# Mutations along a minibinder's interface with a DUF6664 protein

The target was a bacterial DUF6664 domain-containing protein, and the sequence used may represent just one of its domains. The site was a largely helical surface, mixing hydrophobic and polar side chains, with a short loop at one end.

Target sequence: MSGAFRFETFVDTHSNIFNEYLSSVIANLSKKNEEYKDIQDKIESLYQQYPKVLGVFDTEQAAELTKEECAAVIKVMELKNRLTDMEMQSVYFRGCYDSVGYLKKAGIL

Starting minibinder, 93 residues: SLLGGRITREIAERIIEEYVGLGMDEELARSIVMSLFEEYQREVSLLSKHIKDPEVLDYLIRLAEKRFYTKVAYLNAAAGIPDNAERRVRENN

A model of the two together, with the target as the first chain:
Amino acid sequence: MSGAFRFETFVDTHSNIFNEYLSSVIANLSKKNEEYKDIQDKIESLYQQYPKVLGVFDTEQAAELTKEECAAVIKVMELKNRLTDMEMQSVYFRGCYDSVGYLKKAGIL
Amino acid sequence: SLLGGRITREIAERIIEEYVGLGMDEELARSIVMSLFEEYQREVSLLSKHIKDPEVLDYLIRLAEKRFYTKVAYLNAAAGIPDNAERRVRENN
């Protein structure tokens, strides 16, 4: 067990609820949205073609990058941002849906 | 040479204060916002170690900033809709 997240120990329960919600949205996108899956596959393809690019996001030890590898890092970041846009759109719609359920439960609708 | 790392802890703290002022539980707000901030910091740190070209690094850091603010924009929208206080979030689970 890691104690690296001291301020978050008290909020691990709250963080878990949010993480479960986000994970549910992402899992649904991966299953049902062809564009989302295609972008995930493009990122994976770039990591397979340029293994050093994966290292940019995972390791503290820097390796010298070619121009092609730098272009791949740029592409991965742009694709990651596109994924985040799609995830946040899906989270927003799901939040709106859950809000309607809350208003009905509270007797306002 | 971090050229454009603009998301500071002070910015994250102000976002937390805004959410608490709108009714979010402080521990929940802090957990979510600090998680986003730490993700951003780690990514900027790694990019800075690997990318030598300052113009490319600046662009990549701006992409990381955009992703942080995209996630904050969602949180702002959620906080402005119905009350999502910790108690109700827990009761819905």
């Amino acid at each position: 067990m890691s104690g690296a997240f001291r301020f978050e120990t008290f909020v691990d329960t709250h963080s878990n609820i949010f993480n479960e919600y986000l994970s549910s949205v992402i899992a649904n996108l991966s299953k049902k949205n062809e564009e989302y899956k295609d972008i995930q596959d493009k990122i994976e393809s770039l990591y397979q073609q340029y293994p050093k690019v994966l290292g940019v996001f995972d390791t503290e030890q820097a390796a010298e990058l070619t121009k092609e590898e730098c272009a791949a890092v740029i592409k991965v970041m742009e694709l990651k941002n596109r994924l985040t846009d799609m995830e946040m759109q899906s989270v927003y719609f799901r939040g709106c849906y859950d809000s309607v359920g809350y208003l009905k439960k509270a007797g306002i609708l | 040479s971090l050229l454009g790392g603009r998301i500071t802890r002070e910015i994250a703290e102000r976002i937390i204060e805004e959410y608490v002022g709108l009714g979010m539980d402080e521990e929940l707000a802090r957990s979510i916002v600090m998680s986003l901030f730490e993700e951003y910091q780690r990514e900027v740190s790694l990019l800075s170690k690997h990318i030598k070209d300052p113009e490319v690094l600046d662009y990549l850091i701006r992409l990381a900033e955009k992703r942080f603010y995209t996630k904050v924009a969602y949180l702002n929208a959620a906080a402005g809709i119905p009350d999502n206080a910790e108690r109700r979030v827990r009761e819905n689970n």

At the start, binder helix 2 met the target loop and its flank, from V56 to A62. Binder helix 3 ran along the target's helical stretch from V73 to Y92. All structures and binding outcomes described here were predicted by computation, and none was measured. Each mutant was made from, and compared with, the working design, meaning the best design up to that point.

## Helix 2, the target loop and outlying positions

The first mutant combined E to N at position 38 with H to M at position 50. Binder E38 had no consistent target contact, whereas H50 lay against target V56 and A62 and hydrogen-bonded to the backbone of T59. Computed binding went down sharply, and neither mutation was kept.

Methionine still reached V56 and A62 and added target L65, but the hydrogen bond was gone, the binder shifted, and its L46 left target F57. Since N38 made no steady contact, the likelier cause was the loss of histidine's polar ring, although this pair did not isolate it.

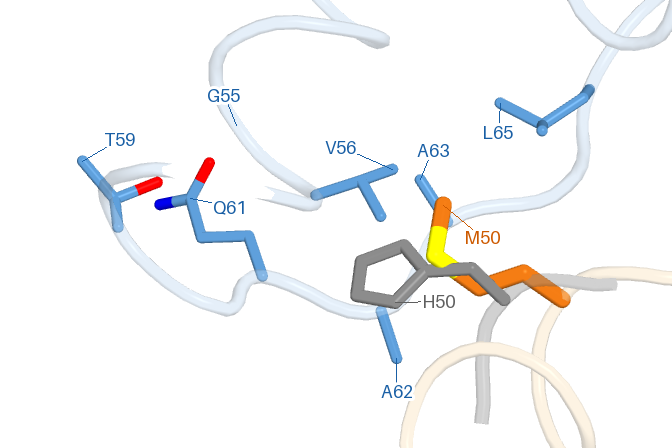
H to M at binder position 50, with the old side chain in gray, the new one in orange, and target residues including V56, T59, A62 and L65 in blue. Throughout, dashed lines are the polar contacts of just the one model drawn; the text follows the consensus of the predictions, so the two can differ.

On helix 3, A to R at position 64 was paired with K to L at position 66. The original residues only grazed target M77 and N81, respectively. This mutant was predicted to bind much more weakly and was set aside. It could not be placed reliably on the target, so no new contacts could be read. A long, charged arginine may have fitted poorly where alanine had been, but either mutation could have been responsible.

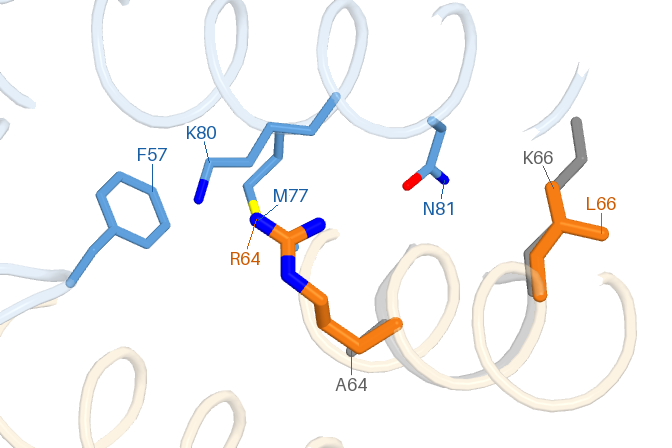
A to R at position 64 and K to L at position 66, laid onto the earlier design's pose beside target F57, M77, K80 and N81.

L to N at position 46 came with A to V at position 64. Binder L46 had rested against target F57 and E60, while A64 had just brushed M77. The modelled interaction got far weaker, leaving the working design unchanged.

V64 now sat against M77, and N46 hydrogen-bonded to the backbone of target V56. The binder moved, its H50 trading the bond to target T59 for one to A63, while its E43 and K49 lost their partners. The new contacts apparently did not compensate for the disturbed fit at the loop.

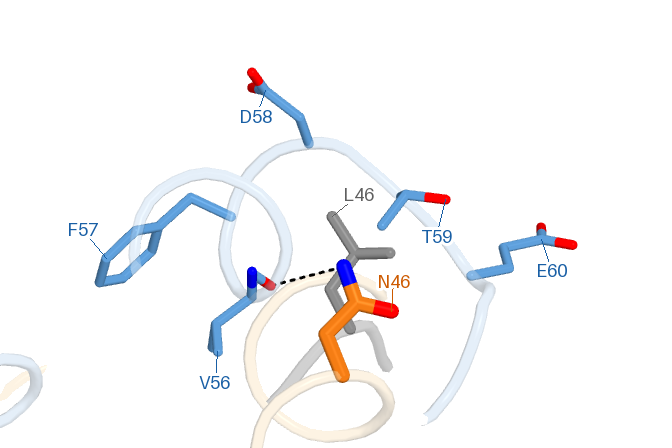
L to N at position 46, beside the target stretch from V56 to E60.

The next mutant carried K to I at position 49 and A to E at position 77. Binder K49 had formed a salt bridge with target E60, and A77 had touched target Y92. The pair was predicted to be neutral and was not adopted. In a shifted pose, I49 lay against target E60 and A62, and E77 still met Y92. Either the salt bridge contributed little or nonpolar contact made up for it.

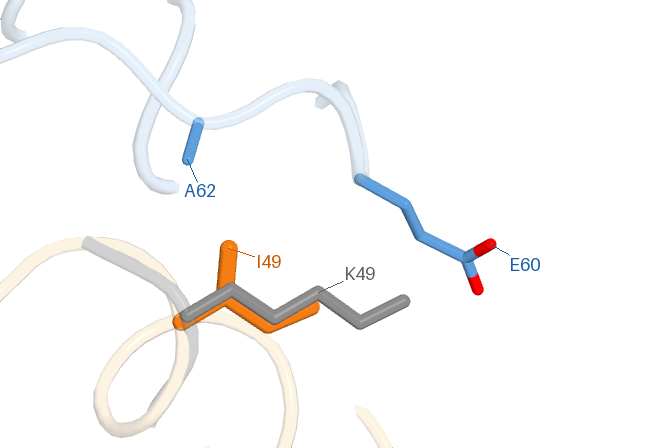
K to I at position 49, with target E60 and A62.

A single mutation, L to K at position 46, replaced the leucine that contacted target F57 and E60. It was expected to reduce affinity, so leucine stayed. Lysine hydrogen-bonded to the backbone of F57 and leaned on T59 and E60, but the pose changed and binder H50 lost its bond to T59. A flexible, charged side chain seemed a poor substitute for leucine's hydrophobic fit against F57.

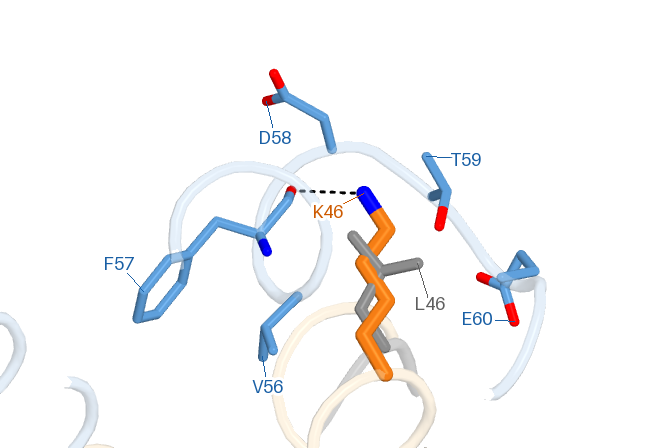
L to K at position 46, near target F57, T59 and E60.

L to A at position 3 shortened a binder loop residue that had no regular contact with the target. Computed binding stayed about level, and the mutation was not retained. Alanine found no partner either, consistent with a position outside the interface.

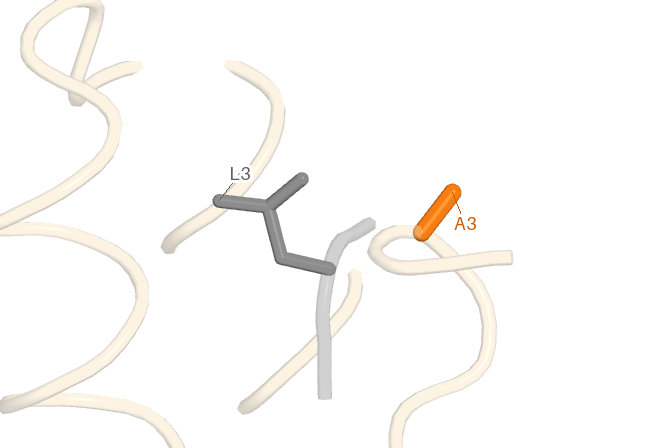
L to A at position 3, with the old binder laid onto the new pose and no target residue near enough to draw.

S to T at position 35 was combined with L to V at position 46. Binder S35 had no steady partner, while L46 met target F57 and E60. The combination was predicted to be strongly deleterious and was dropped.

T35 remained unengaged, and the shorter valine touched target V56 in place of leucine's partners. Asparagine, lysine and valine at position 46 had each been accompanied by a shifted pose, lost packing against F57 and a broken bond between binder H50 and target T59. This suggested that leucine's shape, as well as its hydrophobicity, helped position the histidine.

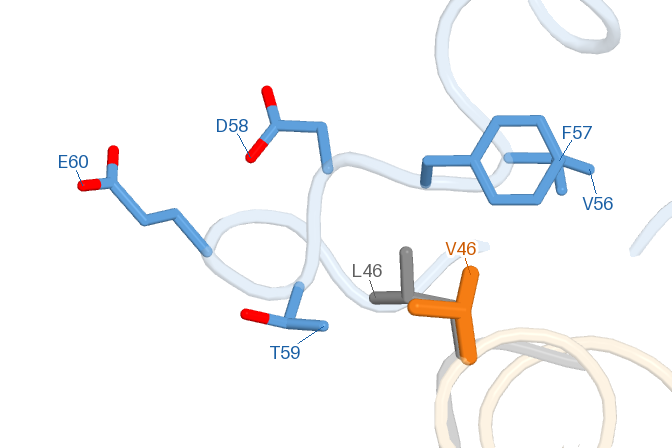
L to V at position 46, with target V56, F57 and E60 among the residues drawn.

H to M at position 50 was tried again, now with R to N at position 90. Binder H50 had engaged target V56, A62 and the T59 backbone, and R90 had no persistent contact. The modelled interaction got much weaker, and both mutations were discarded.

M50 kept the nonpolar contacts without the hydrogen bond, the binder moved, and its K49 parted from target E60. N90 gained no partner. Two large predicted losses now shared this methionine, each alongside a different noncontacting mutation, which strengthened the case for histidine.

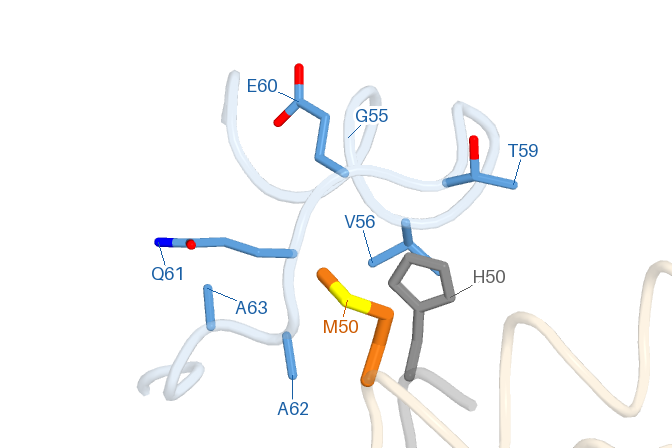
H to M at position 50, near target V56, T59, E60 and A62.

Another mutant joined K to L at position 49 with R to M at position 90. Of the two original residues, only K49 had a steady target contact, its salt bridge to E60. Affinity was expected to change little, and the working design stood. L49 rested on E60 and M90 made no regular contact, while binder V89 picked up target I108. As with isoleucine, the charge at position 49 appeared dispensable.

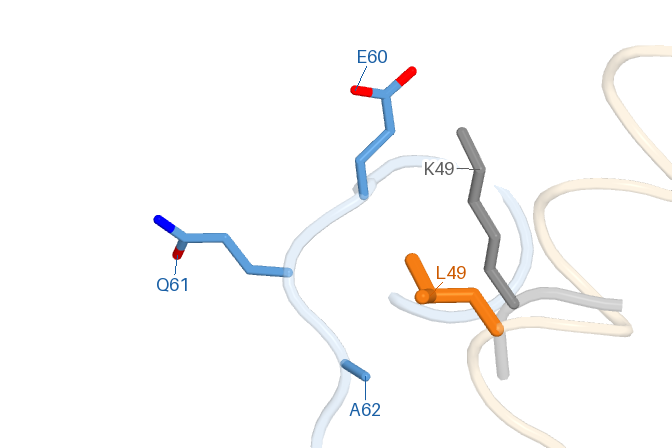
K to L at position 49, beside target E60, Q61 and A62.

## The middle of helix 3 and its surroundings

K to L at position 71 altered a lysine that lay across target T84 and M88. The mutant was predicted to bind more weakly and was not kept. Leucine held only M88, and as the pose shifted, binder R67 lost both its packing and its hydrogen bond with target N81. Lysine's long, unbranched chain may have spanned this surface in a way that leucine could not.

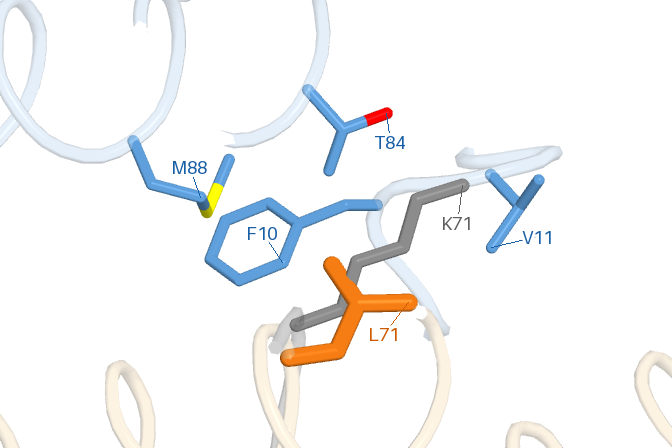
K to L at position 71, with target F10, V11, T84 and M88.

D to T at position 25 accompanied R to L at position 67. Binder D25, in a loop, had no stable contact, whereas R67 lay along target N81 and T84 and hydrogen-bonded to N81. Computed binding went down, so neither was carried forward. The binder shifted, with L67 touching only T84 and T25 still unengaged. Loss of the N81 interaction, also seen in the preceding mutant, was the plausible cause, since leucine has neither arginine's reach nor its side-chain hydrogen-bond donors.

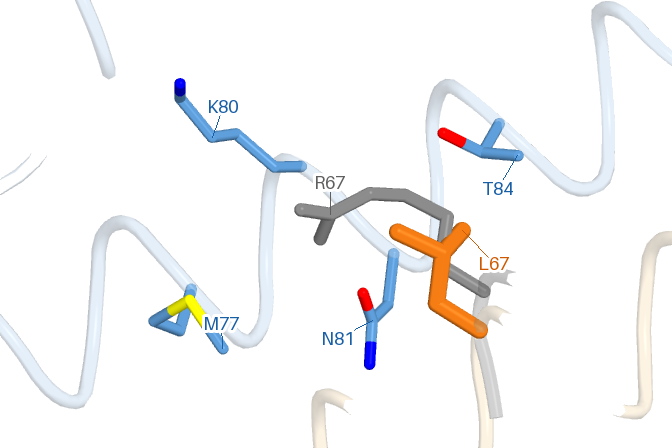
R to L at position 67, facing target M77, K80, N81 and T84.

I to L at position 32 was tested with K to F at position 52. Binder I32 had no consistent contact, and K52 only skimmed target E64. The modelled interaction was about as strong as before, and the pair was left behind. Neither new side chain engaged the target steadily, which probably explained the lack of effect.

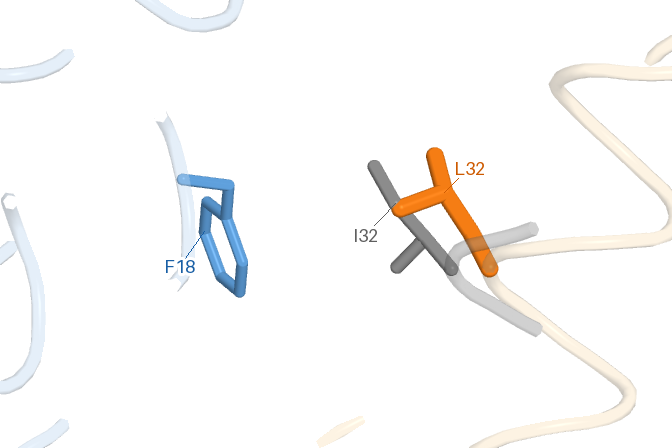
I to L at position 32, near target F18.

L to Q at position 75 put a polar amide in place of a leucine that lightly touched target F18. This mutant was predicted to bind more tightly and became the working design. Glutamine's contact with F18 was just as marginal, so the contacts did not explain the gain.

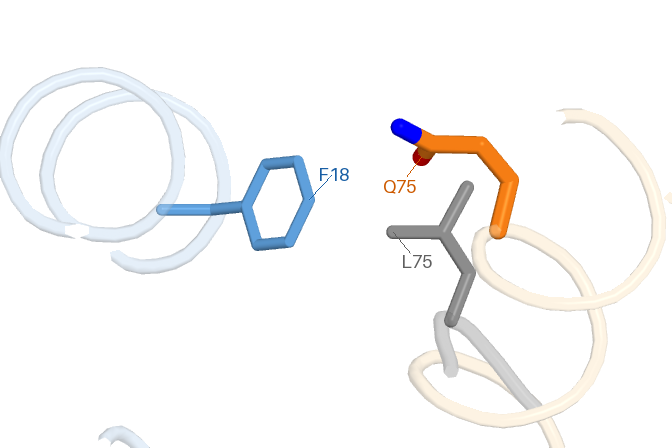
L to Q at position 75, beside target F18.

## The C-terminal stretch of helix 3 and other flanking positions

With Q75 in place, E to L at position 86 changed a residue that had no lasting target contact. The mutation was predicted to be neutral and was not taken up. Leucine reached target F5 and F7, chemically suitable partners for a hydrophobic side chain, but these contacts apparently added little.

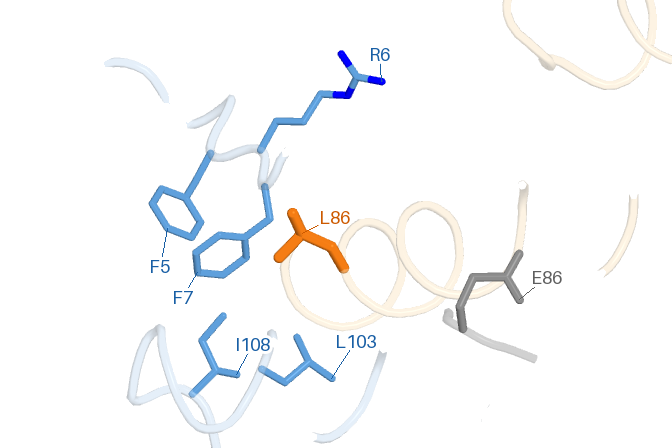
E to L at position 86, with the old binder laid onto the new pose near target F5, F7, L103 and I108.

N to F at position 92 replaced an asparagine that just reached target I108. Computed binding hardly moved, and asparagine was retained. The ring made fuller contact with I108, but both residues lay near chain ends, where flexibility may have limited the value of extra packing.

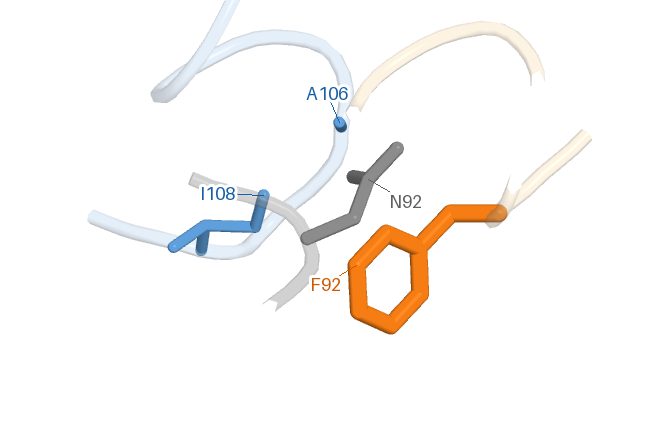
N to F at position 92, with the old binder overlaid on the new pose beside target A106 and I108.

A to L at position 77 was paired with R to A at position 87. Binder A77 had sat against target Y92, and R87 had no steady partner. The mutant was predicted to bind about as tightly as the working design, which stayed in place. L77 met the same tyrosine, and A87 made no regular contact. Alanine, glutamate and leucine all touched Y92 from position 77, suggesting a tolerant site.

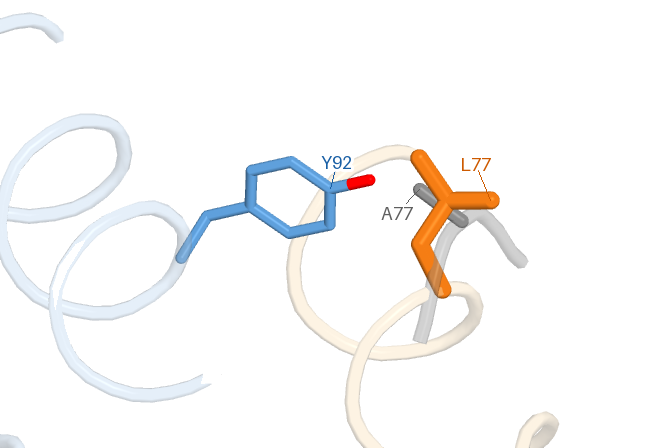
A to L at position 77, against target Y92.

Y to G at position 74 came together with I to F at position 81. In the working design, Y74 covered target M88 and Y92, and I81 also touched Y92. The modelled interaction got stronger, and both mutations were carried forward.

G74 only brushed target M88 and V91, but F81 spread across Y92, G95, C96 and S99. Binder I32, R67 and T70 also gained contacts with target F18, K80 and T84, respectively. Having no side chain, target G95 probably left room for a broad ring, while removing the tyrosine may have let the helices settle together. Neither mutation was tested alone, so their contributions could not be separated.

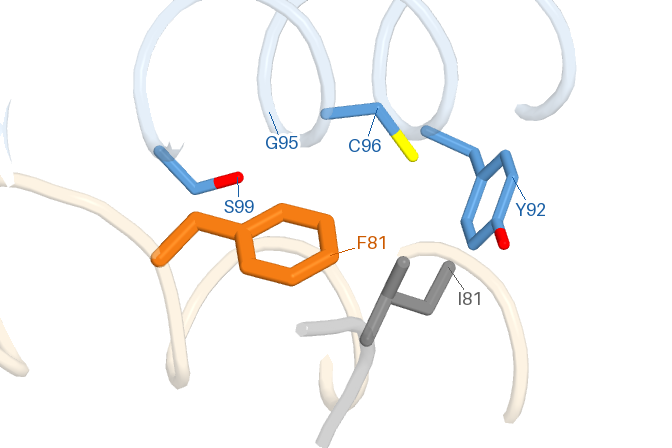
I to F at position 81, with the old binder laid onto the new pose against target Y92, G95, C96 and S99.

D to N at position 25 removed the charge from a binder loop residue that by now rested on target F10. Little change in affinity was expected, and aspartate stayed. N25 grazed target D12. Binder P82 and E86 gained contacts with target T9 and F7, while binder E27 and A85 lost theirs with V11 and Y102. Binder D83 also came near the like-charged D12. These changes may have roughly cancelled.

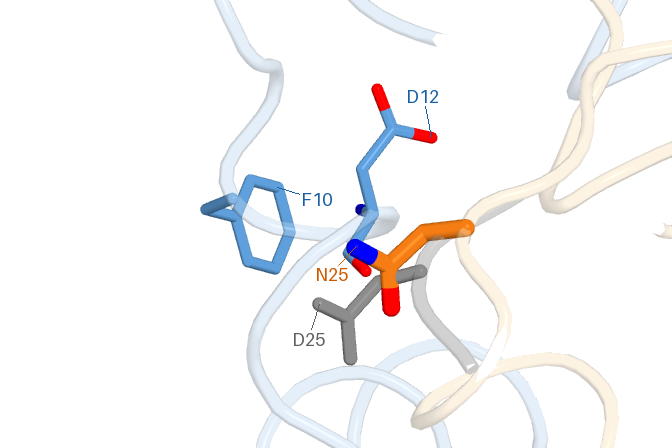
D to N at position 25, with target F10 and D12.

Y to K at position 59 was combined with P to L at position 82. Binder Y59 had lain against target I74 and E78, hydrogen-bonding to the latter, and P82 had scarcely reached target S99. Computed binding went up, and this mutant became the working design.

K59 kept only the I74 contact, whereas L82 nestled against target Y21, D98 and S99. Binder R67 and K71 gained contacts with target M77 and M88, and binder A85 moved from Y102 to S99. Leucine offered more hydrophobic surface and, unlike proline, a backbone NH to support the helix. That made it a plausible source of the gain, although an effect of K59 could not be excluded.

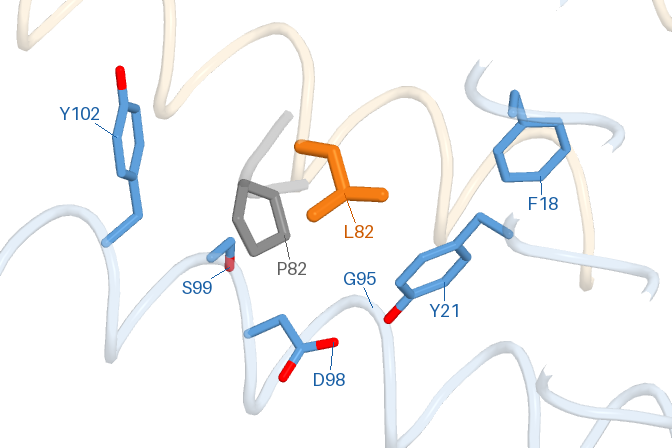
P to L at position 82, among target residues including Y21, D98, S99 and Y102.

## The interface as a whole

The best design carried five mutations: Y to K at position 59, Y to G at position 74, L to Q at position 75, I to F at position 81 and P to L at position 82. It was predicted to bind far more tightly than the start, and its interface was modelled with confidence.

Final sequence: SLLGGRITREIAERIIEEYVGLGMDEELARSIVMSLFEEYQREVSLLSKHIKDPEVLDKLIRLAEKRFYTKVAGQNAAAGFLDNAERRVRENN

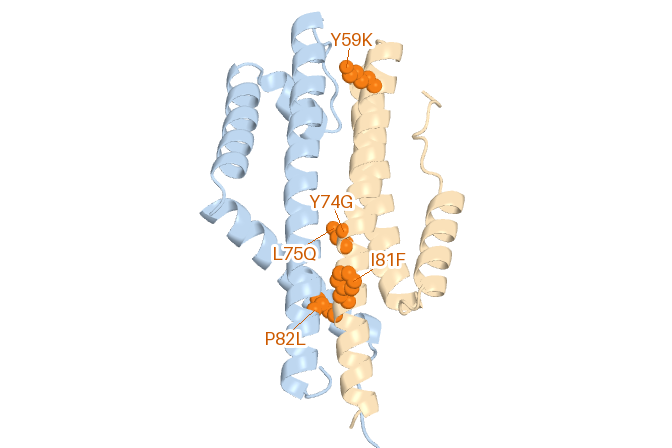
The whole final complex, with the target in pale blue, the binder in pale orange and the side chains that differ from the start as orange spheres.

At the target loop, the predictions favored leucine at binder position 46, packed against target F57, and histidine at 50, hydrogen-bonded to the target's T59 backbone. In the middle, they favored long side chains at binder positions 67 and 71: arginine to bond with target N81, and lysine to span T84 and M88. Binder V56, L60 and L63 covered the hydrophobic patch around target I74 and M77, though they were never varied.

Farther along helix 3, the predictions favored large hydrophobic residues at positions 81 and 82, facing target Y21 and the surface from Y92 to S99. These arrived with glycine at 74 and lysine at 59, respectively, so the evidence applied to the pairs. Glutamine was preferred to leucine at 75, and in the final model it lay against target F18, L22 and M88.

The predictions argued against shorter or charged replacements at binder position 46, methionine at 50, leucine at 67 or 71, and the combination of arginine at 64 with leucine at 66. Positions 49 and 77 tolerated different chemistries, and added hydrophobic contact at 86 or 92 brought no clear computed benefit. Overall, they favored a binder that preserved its hydrogen bonds to target T59 and N81 while fitting hydrophobic side chains closely around target G95.